Reading the interface between a nanobody and a UPF0235 protein

Target, UPF0235 protein ATO4_22940 from Aurantimonadaceae: MSGQPFFRADDDGVLVFVRVTPRASRDAVEGVTVDAAGEARLGVRLRAVPEDGKANKALVALLAKSWKIPKSAIAVVSGLTMRQKTLRLAVSHDSLVPILAAIEADREGKRQ

Starting nanobody: EVQLVESGGGLVQTGDSLRLSCAASGSTSRIYEMAWFRQAPGKQRELVARVYSKDYIYYADFAKVRFTISRDTAKQTVYLQMSSLRPEDTAVYYCAVQDRRGYYWGQGTQVTVSS

Backbone model:
């Protein structure tokens, strides 16, 4: 169903669904994209190459810095060698709500 | 498994108010978010308002002045109070909720605003 957020919360933290563009000119969180199946993912550009865990390490570092959470709170739990990845953030949904809600809001205002 | 039942839709006239409600049942786990979306004929579904845990609330720009989202946590129910309705508010209104297992959608309730 169209409109689901790029994240899902539970008692252990937050799952975040991302799509990585490696070998980019800069590291950046870009915004929510929706694929042909209607699944929402947070688009992320990384300078890092997609080899030897370098993209995963860069992804963790970027989000840790951007969302002001420790790197140790972020794990790639799915898609270790894929562009579509799932991250587990070991922080409460309530602590991330301002950040996550703002990103979802940009999706409606700046889609296209 | 969460089931959602919307109610309160109907045919009203420009300037009227309506209150939509959506009860979530069957959840044995915490509900982290509740939201209203709408879909007008020929348009994409769009967010109206969302309430997160701890009553952090977001409204789409078109909804900020005329619509109010609220929730009753004890009843696991979310409401949308719509005021000063206009024909462009005509749409199917869907509630949505998120628990630890996923994101669930109601079947929708029709709101039709005539001039």
């Amino acid at each position: 169903m169209s409109g689901q957020p790029f994240f899902r919360a539970d008692d252990d933290g937050v799952l975040v669904f991302v799509r990585v563009t490696p070998r980019a000119s800069r590291d950046a969180v870009e915004g929510v994209t929706v694929d042909a199946a209607g699944e929402a993912r947070l688009g992320v550009r990384l300078r890092a190459v997609p080899e030897d865990g370098k993209a995963n390490k860069a992804l963790v570092a970027l989000l840790a810095k951007s969302w002001k959470i420790p790197k140790s709170a972020i794990a790639v739990v799915s898609g270790l060698t894929m562009r579509q990845k799932t991250l587990r953030l070991a922080v409460s949904h309530d602590s991330l709500v301002p950040i996550l809600a703002a990103i979802e809001a940009d999706r409606e205002g700046k889609r296209q | 498994e969460v089931q959602l039942v919307e109610s309160g839709g109907g045919l009203v006239q420009t300037g009227d108010s309506l209150r939509l409600s959506c009860a979530a049942s069957g959840s044995t786990s915490r509900i982290y978010e509740m939201a209203w979306f709408r879909q007008a004929p020929g348009k994409q579904r769009e967010l109206v308002a969302r309430v997160y845990s701890k009553d952090y609330i977001y409204y789409a720009d078109f909804a900020k002045v005329r619509f109010t989202i609220s929730r009753d946590t004890a009843k696991q129910t979310v409401y949308l109070q719509m005021s000063s309705l206009r024909p462009e508010d005509t749409a199917v209104y869907y509630c949505a909720v998120q628990d630890r297992r996923g994101y669930y959608w109601g079947q929708g309730t029709q709101v039709t605003v005539s001039s």

Both chains are numbered sequentially, with no antibody numbering scheme. The site has two parts. Near the target's N-terminus, a loop from Met1 to Pro5 leads into the strand Phe7 to Ala9, followed by Asp10 and Asp11. A helical surface from His93 to Glu108 offers nonpolar Val97, Pro98, Ala101 and Ala105 among polar and charged residues.

Every effect described here is judged from a modelled complex, so structures and outcomes alike are computed, not measured. Each step makes one or more replacements in the parent, the best design so far, and is compared with it.

Step 1. The nanobody's Glu33, in CDR1, only grazes target Pro5. What does Glu33Ile do?

Prediction: The calculation strongly disfavors it, and the starting design remains the parent. The variant has no reliable binding pose, a result that so slight a contact does not explain.

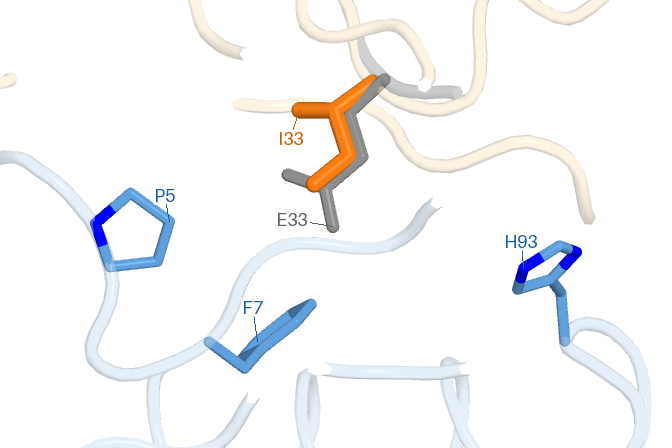
Glu33Ile near target Pro5, Phe7 and His93, with the old side chain gray, the new one orange and target residues blue. Throughout, dashed lines are the polar contacts of just the one model drawn; the discussion ignores those that don't recur across predictions.

Step 2. Gly102, in CDR3, lies just within reach of target Arg8. How does Gly102Glu fare?

Prediction: It is computed to be highly unfavorable and is discarded. Although glutamate could in principle pair with arginine, the model cannot place the variant with confidence. The loop may need glycine's small size or backbone freedom.

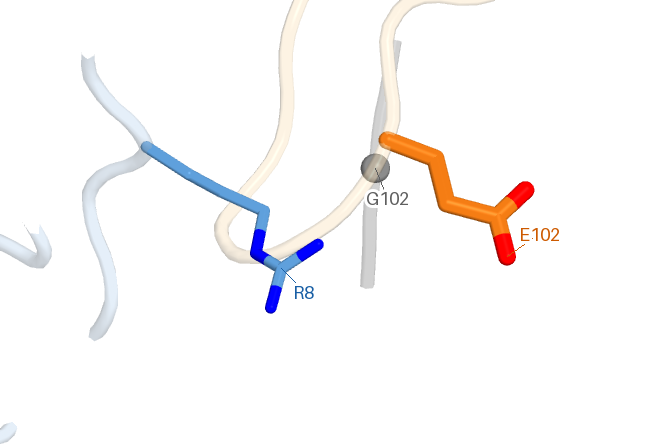
Gly102Glu beside target Arg8, with the variant laid onto the parent's pose.

Step 3. In CDR2, Lys54 rests against target Asp94. In CDR3, Gly102 brushes target Arg8 and Tyr103 lies on target Gln4. What follows from Lys54Phe, Gly102Leu and Tyr103Ile together?

Prediction: The trio is strongly disfavored by the calculation and is dropped. No dependable pose emerges. The loss of glycine echoes step 2, but the effect cannot be assigned to any one replacement.

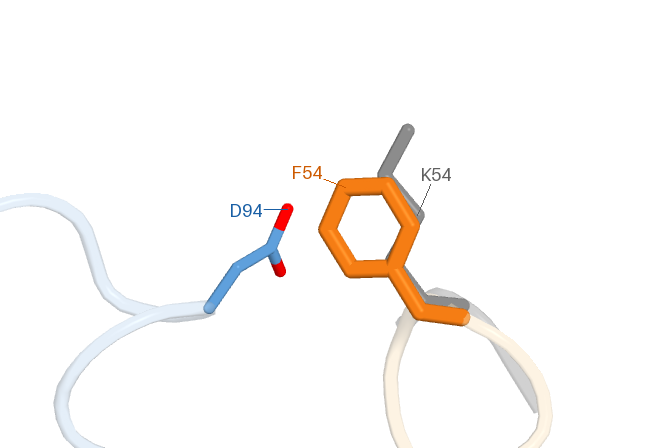
Lys54Phe beside target Asp94, with the variant laid onto the parent's pose.

Step 4. Arg100, in CDR3, packs against target Asp10. What is the effect of Arg100Lys?

Prediction: The calculation favors it, and this variant becomes the parent. Lys100 keeps the Asp10 contact and adds a salt bridge to target Asp11, while the nanobody's Lys54 loses its packing against target Asp94. Both arginine and lysine are positive, so the gain probably reflects geometry, with the shorter lysine placing its charge better in this acidic loop.

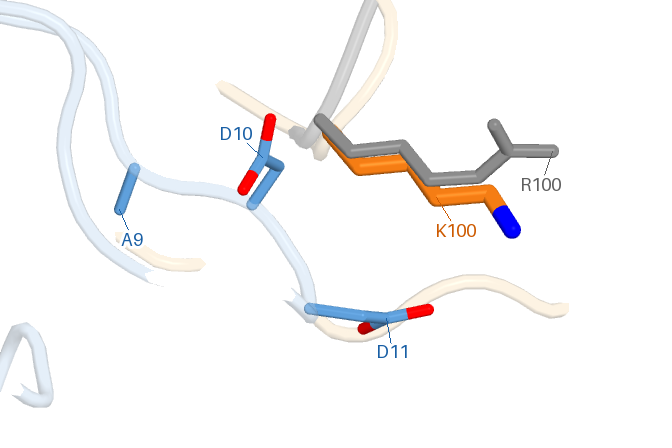
Arg100Lys with target Ala9, Asp10 and Asp11.

Step 5. Tyr52, in CDR2, contacts target Phe7, Val97 and Ala101. How does Tyr52Ile compare?

Prediction: It is computed to be much less favorable, so Tyr52 stays. The variant's position on the target is uncertain. Isoleucine is nonpolar, but it probably lacks the reach and flat face that let tyrosine span strand and helix.

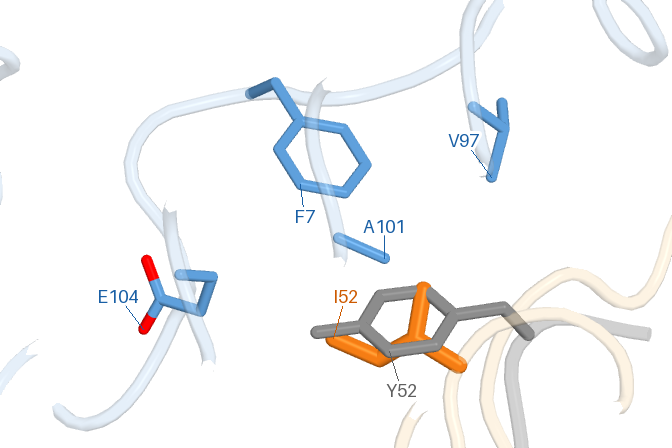
Tyr52Ile among target Phe7, Val97, Ala101 and Glu104.

Step 6. Tyr56, also in CDR2, covers target Val97 and Pro98. What happens with Tyr56Arg?

Prediction: The calculation disfavors this by a wide margin, and the parent stands. No trustworthy pose is found. A flexible, charged side chain is likely a poor substitute for a ring lying on two nonpolar residues.

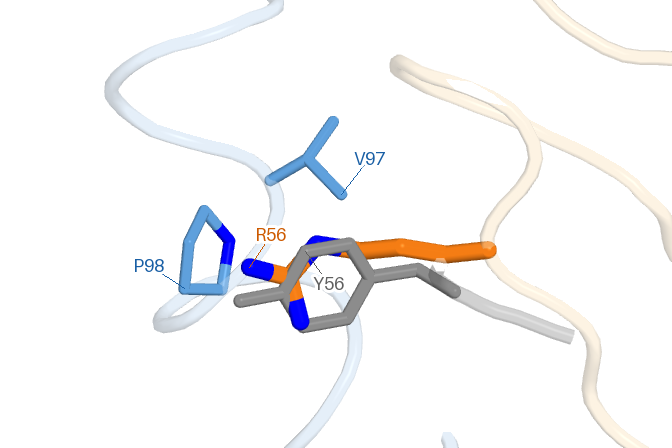
Tyr56Arg by target Val97 and Pro98, with the variant laid onto the parent's pose.

Step 7. The nanobody's Glu33 still makes only glancing contact with target Pro5. What does Glu33Tyr bring?

Prediction: It is strongly disfavored and is not kept. Tyr33 does pack against Pro5, but the nanobody's Lys100 no longer packs against target Asp10. The bulky ring may shift the fit enough to cost more than its own contact earns.

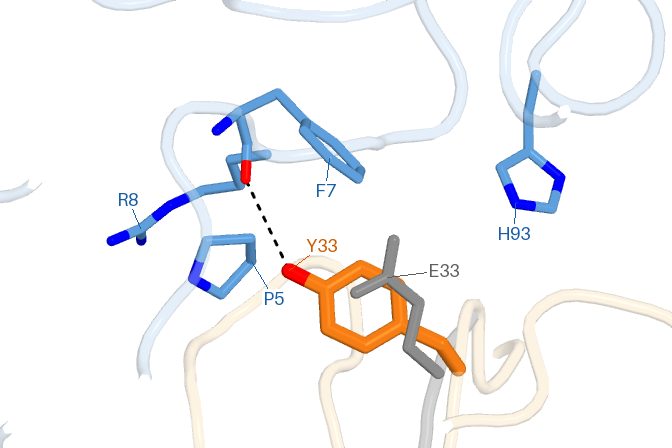
Glu33Tyr with target Pro5, Phe7, Arg8 and His93.

Step 8. Starting again from Glu33 at the edge of target Pro5, how does Glu33Met fare?

Prediction: The calculation finds little difference, and the parent is retained. Met33 has no lasting target contact. Elsewhere, the nanobody's Tyr52 gains a hydrogen bond to target Glu104 and its Ser53 gains bonds to target His93 and Asp94, while its Trp105 loses contact with target Gly3. These shifts may offset one another, and glutamate's charge appears dispensable.

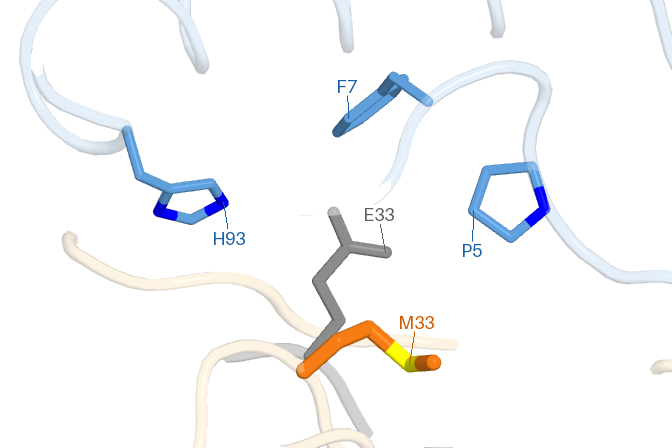
Glu33Met near target Pro5, Phe7 and His93.

Step 9. The nanobody's Tyr56 lies over target Val97 and Pro98. What is the result of Tyr56Asp?

Prediction: This replacement is computed to be very unfavorable and is set aside. The model settles on no clear pose. With both charges now disfavored here, the likely need is for a broad, uncharged surface over this part of the helix.

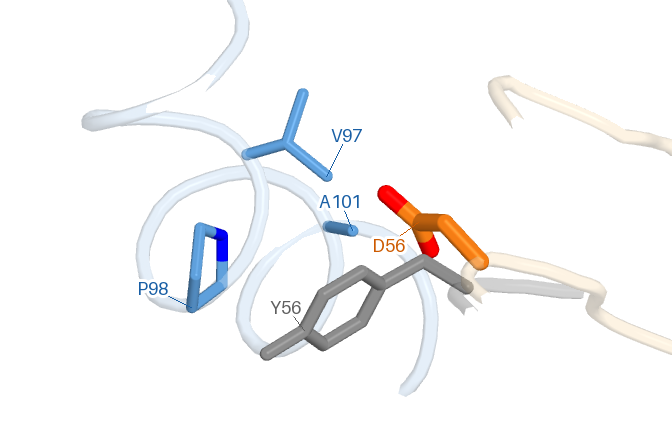
Tyr56Asp by target Val97, Pro98 and Ala101, with the variant laid onto the parent's pose.

Step 10. Arg50, in CDR2, hydrogen-bonds to the backbone of target Gly3 and packs against target Pro5. What does Arg50Tyr do?

Prediction: The calculation weighs heavily against it, so Arg50 remains. The variant cannot be placed reliably. Tyrosine probably cannot reproduce arginine's long reach to the backbone, and it removes a positive charge near the target's acidic helix.

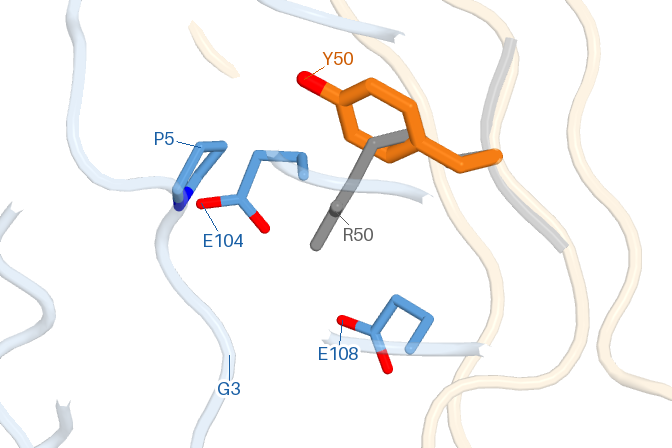
Arg50Tyr with target Gly3, Pro5, Glu104 and Glu108, the variant laid onto the parent's pose.

Step 11. Arg30, in CDR1, forms a salt bridge with target Asp94. How does Arg30Tyr compare?

Prediction: It is far less favorable in the calculation and is not carried forward. Tyr30 holds no consistent target contact. The nanobody gains a salt bridge from Arg50 to target Glu108, and its Ser53 and Lys54 both engage target Asp94, but these apparently do not make up for the lost charge pair.

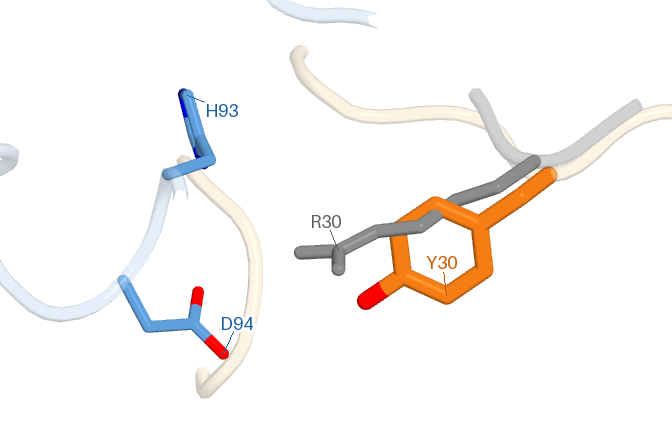
Arg30Tyr near target His93 and Asp94.

Step 12. The nanobody's Tyr52 sits against target Phe7, Val97 and Ala101. What follows from Tyr52Asn?

Prediction: The calculation strongly disfavors it, and the parent is unchanged. No convincing pose results. Neither nonpolar isoleucine nor polar asparagine stands in for tyrosine, which suggests that the size and shape of the ring matter.

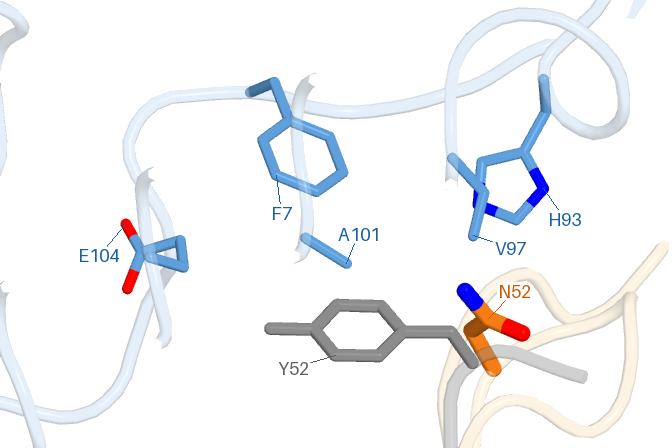
Tyr52Asn among target Phe7, His93, Val97, Ala101 and Glu104.

Step 13. Asp99, in CDR3, makes marginal contact with target Ala9. What is the effect of Asp99Pro?

Prediction: It is computed to be highly unfavorable and is dropped. The binding pose becomes uncertain. Proline restricts the backbone and lacks an amide hydrogen, so it may distort the loop that presents the nanobody's Gln98 and Lys100.

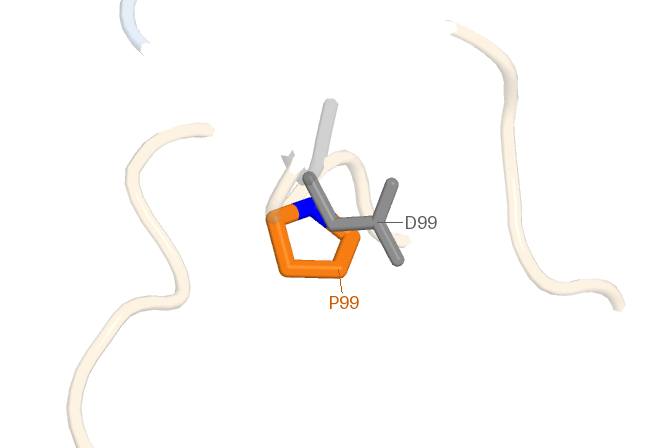
Asp99Pro, with no target residue close enough to be drawn.

Step 14. Tyr58, in CDR2, packs against target Ala105 and Glu108. How does Tyr58Asn fare?

Prediction: It is favored by the calculation and joins Lys100 in the new parent. Asn58 still touches Ala105 and now hydrogen-bonds to the backbone of target Ala101. The nanobody's Ser53 gains hydrogen bonds to target His93 and Asp94, and its Lys54 again packs against Asp94. The smaller side chain may let CDR2 settle more closely along the helix.

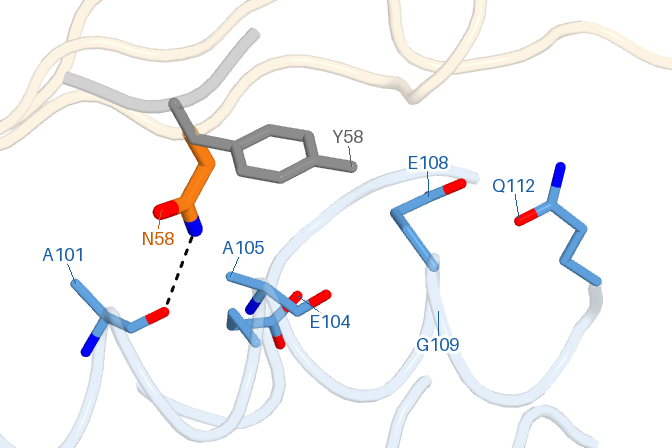
Tyr58Asn with target Ala101, Glu104, Ala105, Glu108, Gly109 and Gln112.

Step 15. In this parent, the nanobody's Glu33 packs against target Pro5. What does Glu33Ile do here?

Prediction: The calculation rates it about level with the parent, which is retained. Ile33 packs against target Phe7. The nanobody's Gln98 moves its backbone hydrogen bond from target Ala9 to Phe7, its Tyr103 packs against and hydrogen-bonds to target Gly3, and its Arg50 loses contact with Pro5. The contrast with step 1 suggests that this replacement's effect depends on the rest of the interface.

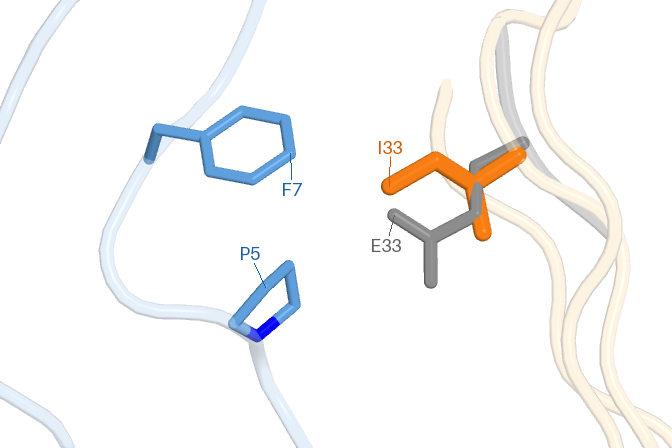
Glu33Ile beside target Pro5 and Phe7.

Step 16. The nanobody's Glu33 rests on target Pro5, its Asp99 skims target Ala9, and its Arg101, in CDR3, has no stable target contact. What comes of Glu33Ile, Asp99Asn and Arg101Tyr together?

Prediction: The combination is computed to be favorable, and all three enter the parent. Ile33 packs against target Pro5 and Phe7, Asn99 lightly touches target Arg8 and Ala9, and Tyr101 just reaches Arg8. The nanobody's Gln98 and Tyr103 rearrange as in step 15. Since Glu33Ile alone was neutral, one or both CDR3 replacements probably contribute, perhaps by shaping the loop, but their shares cannot be separated.

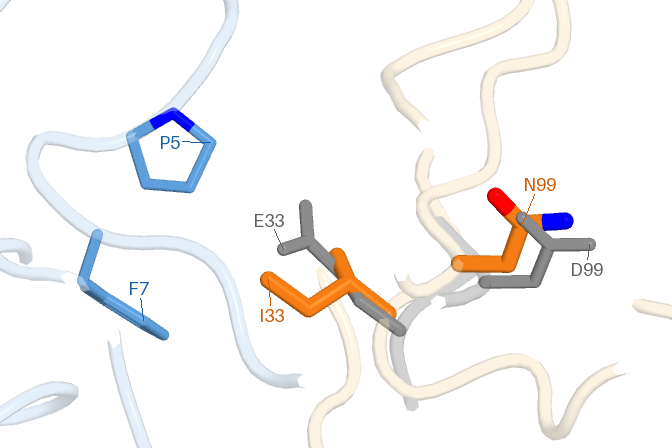
Glu33Ile and Asp99Asn, with target Pro5 and Phe7.

Step 17. Thr28, in CDR1, makes no sustained contact with the target. What happens with Thr28Ser?

Prediction: The calculation is essentially indifferent, and Thr28 is kept. Ser28 also has no steady contact, so removing a methyl group here probably matters little. Framework Arg45 loses its packing against target Met1, at no evident cost.

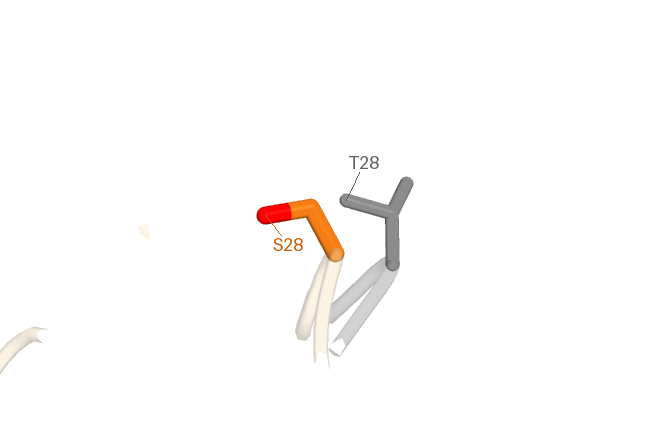
Thr28Ser, with no target residue near enough to be shown.

The best design overall comes from step 16 and carries Glu33Ile, Tyr58Asn, Asp99Asn, Arg100Lys and Arg101Tyr. The calculation strongly favors it over the start and models its interface with confidence.

Final nanobody: EVQLVESGGGLVQTGDSLRLSCAASGSTSRIYIMAWFRQAPGKQRELVARVYSKDYINYADFAKVRFTISRDTAKQTVYLQMSSLRPEDTAVYYCAVQNKYGYYWGQGTQVTVSS

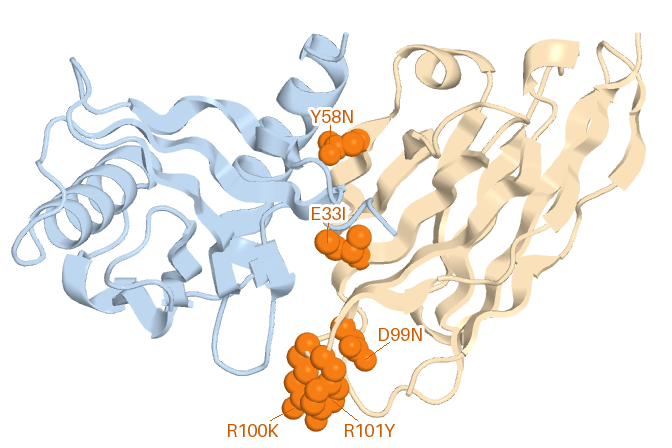
The final complex, with the target pale blue, the nanobody pale orange and side chains that differ from the start as orange spheres.

Against this target, the predictions favor aromatic rings at nanobody positions 52 and 56, covering target Phe7, Val97, Pro98 and Ala101, and a small hydrogen-bonding side chain at 58. They favor well-placed positive charges: Arg30 at target Asp94, Lys100 at target Asp11, and Arg50, which in the final model reaches target Glu104 and the Gly3 backbone despite lying near target Arg107. The nanobody's Tyr32, Ser53 and Gln98 supply further hydrogen bonds, though none was tested by replacement.

Isoleucine at nanobody position 33 suits target Pro5 and Phe7, but is favored only alongside the Asn99 and Tyr101 pair. The predictions argue against tyrosine at 30, 33 or 50, smaller side chains at 52, charges at 56, proline at 99 and giving up the glycine at 102.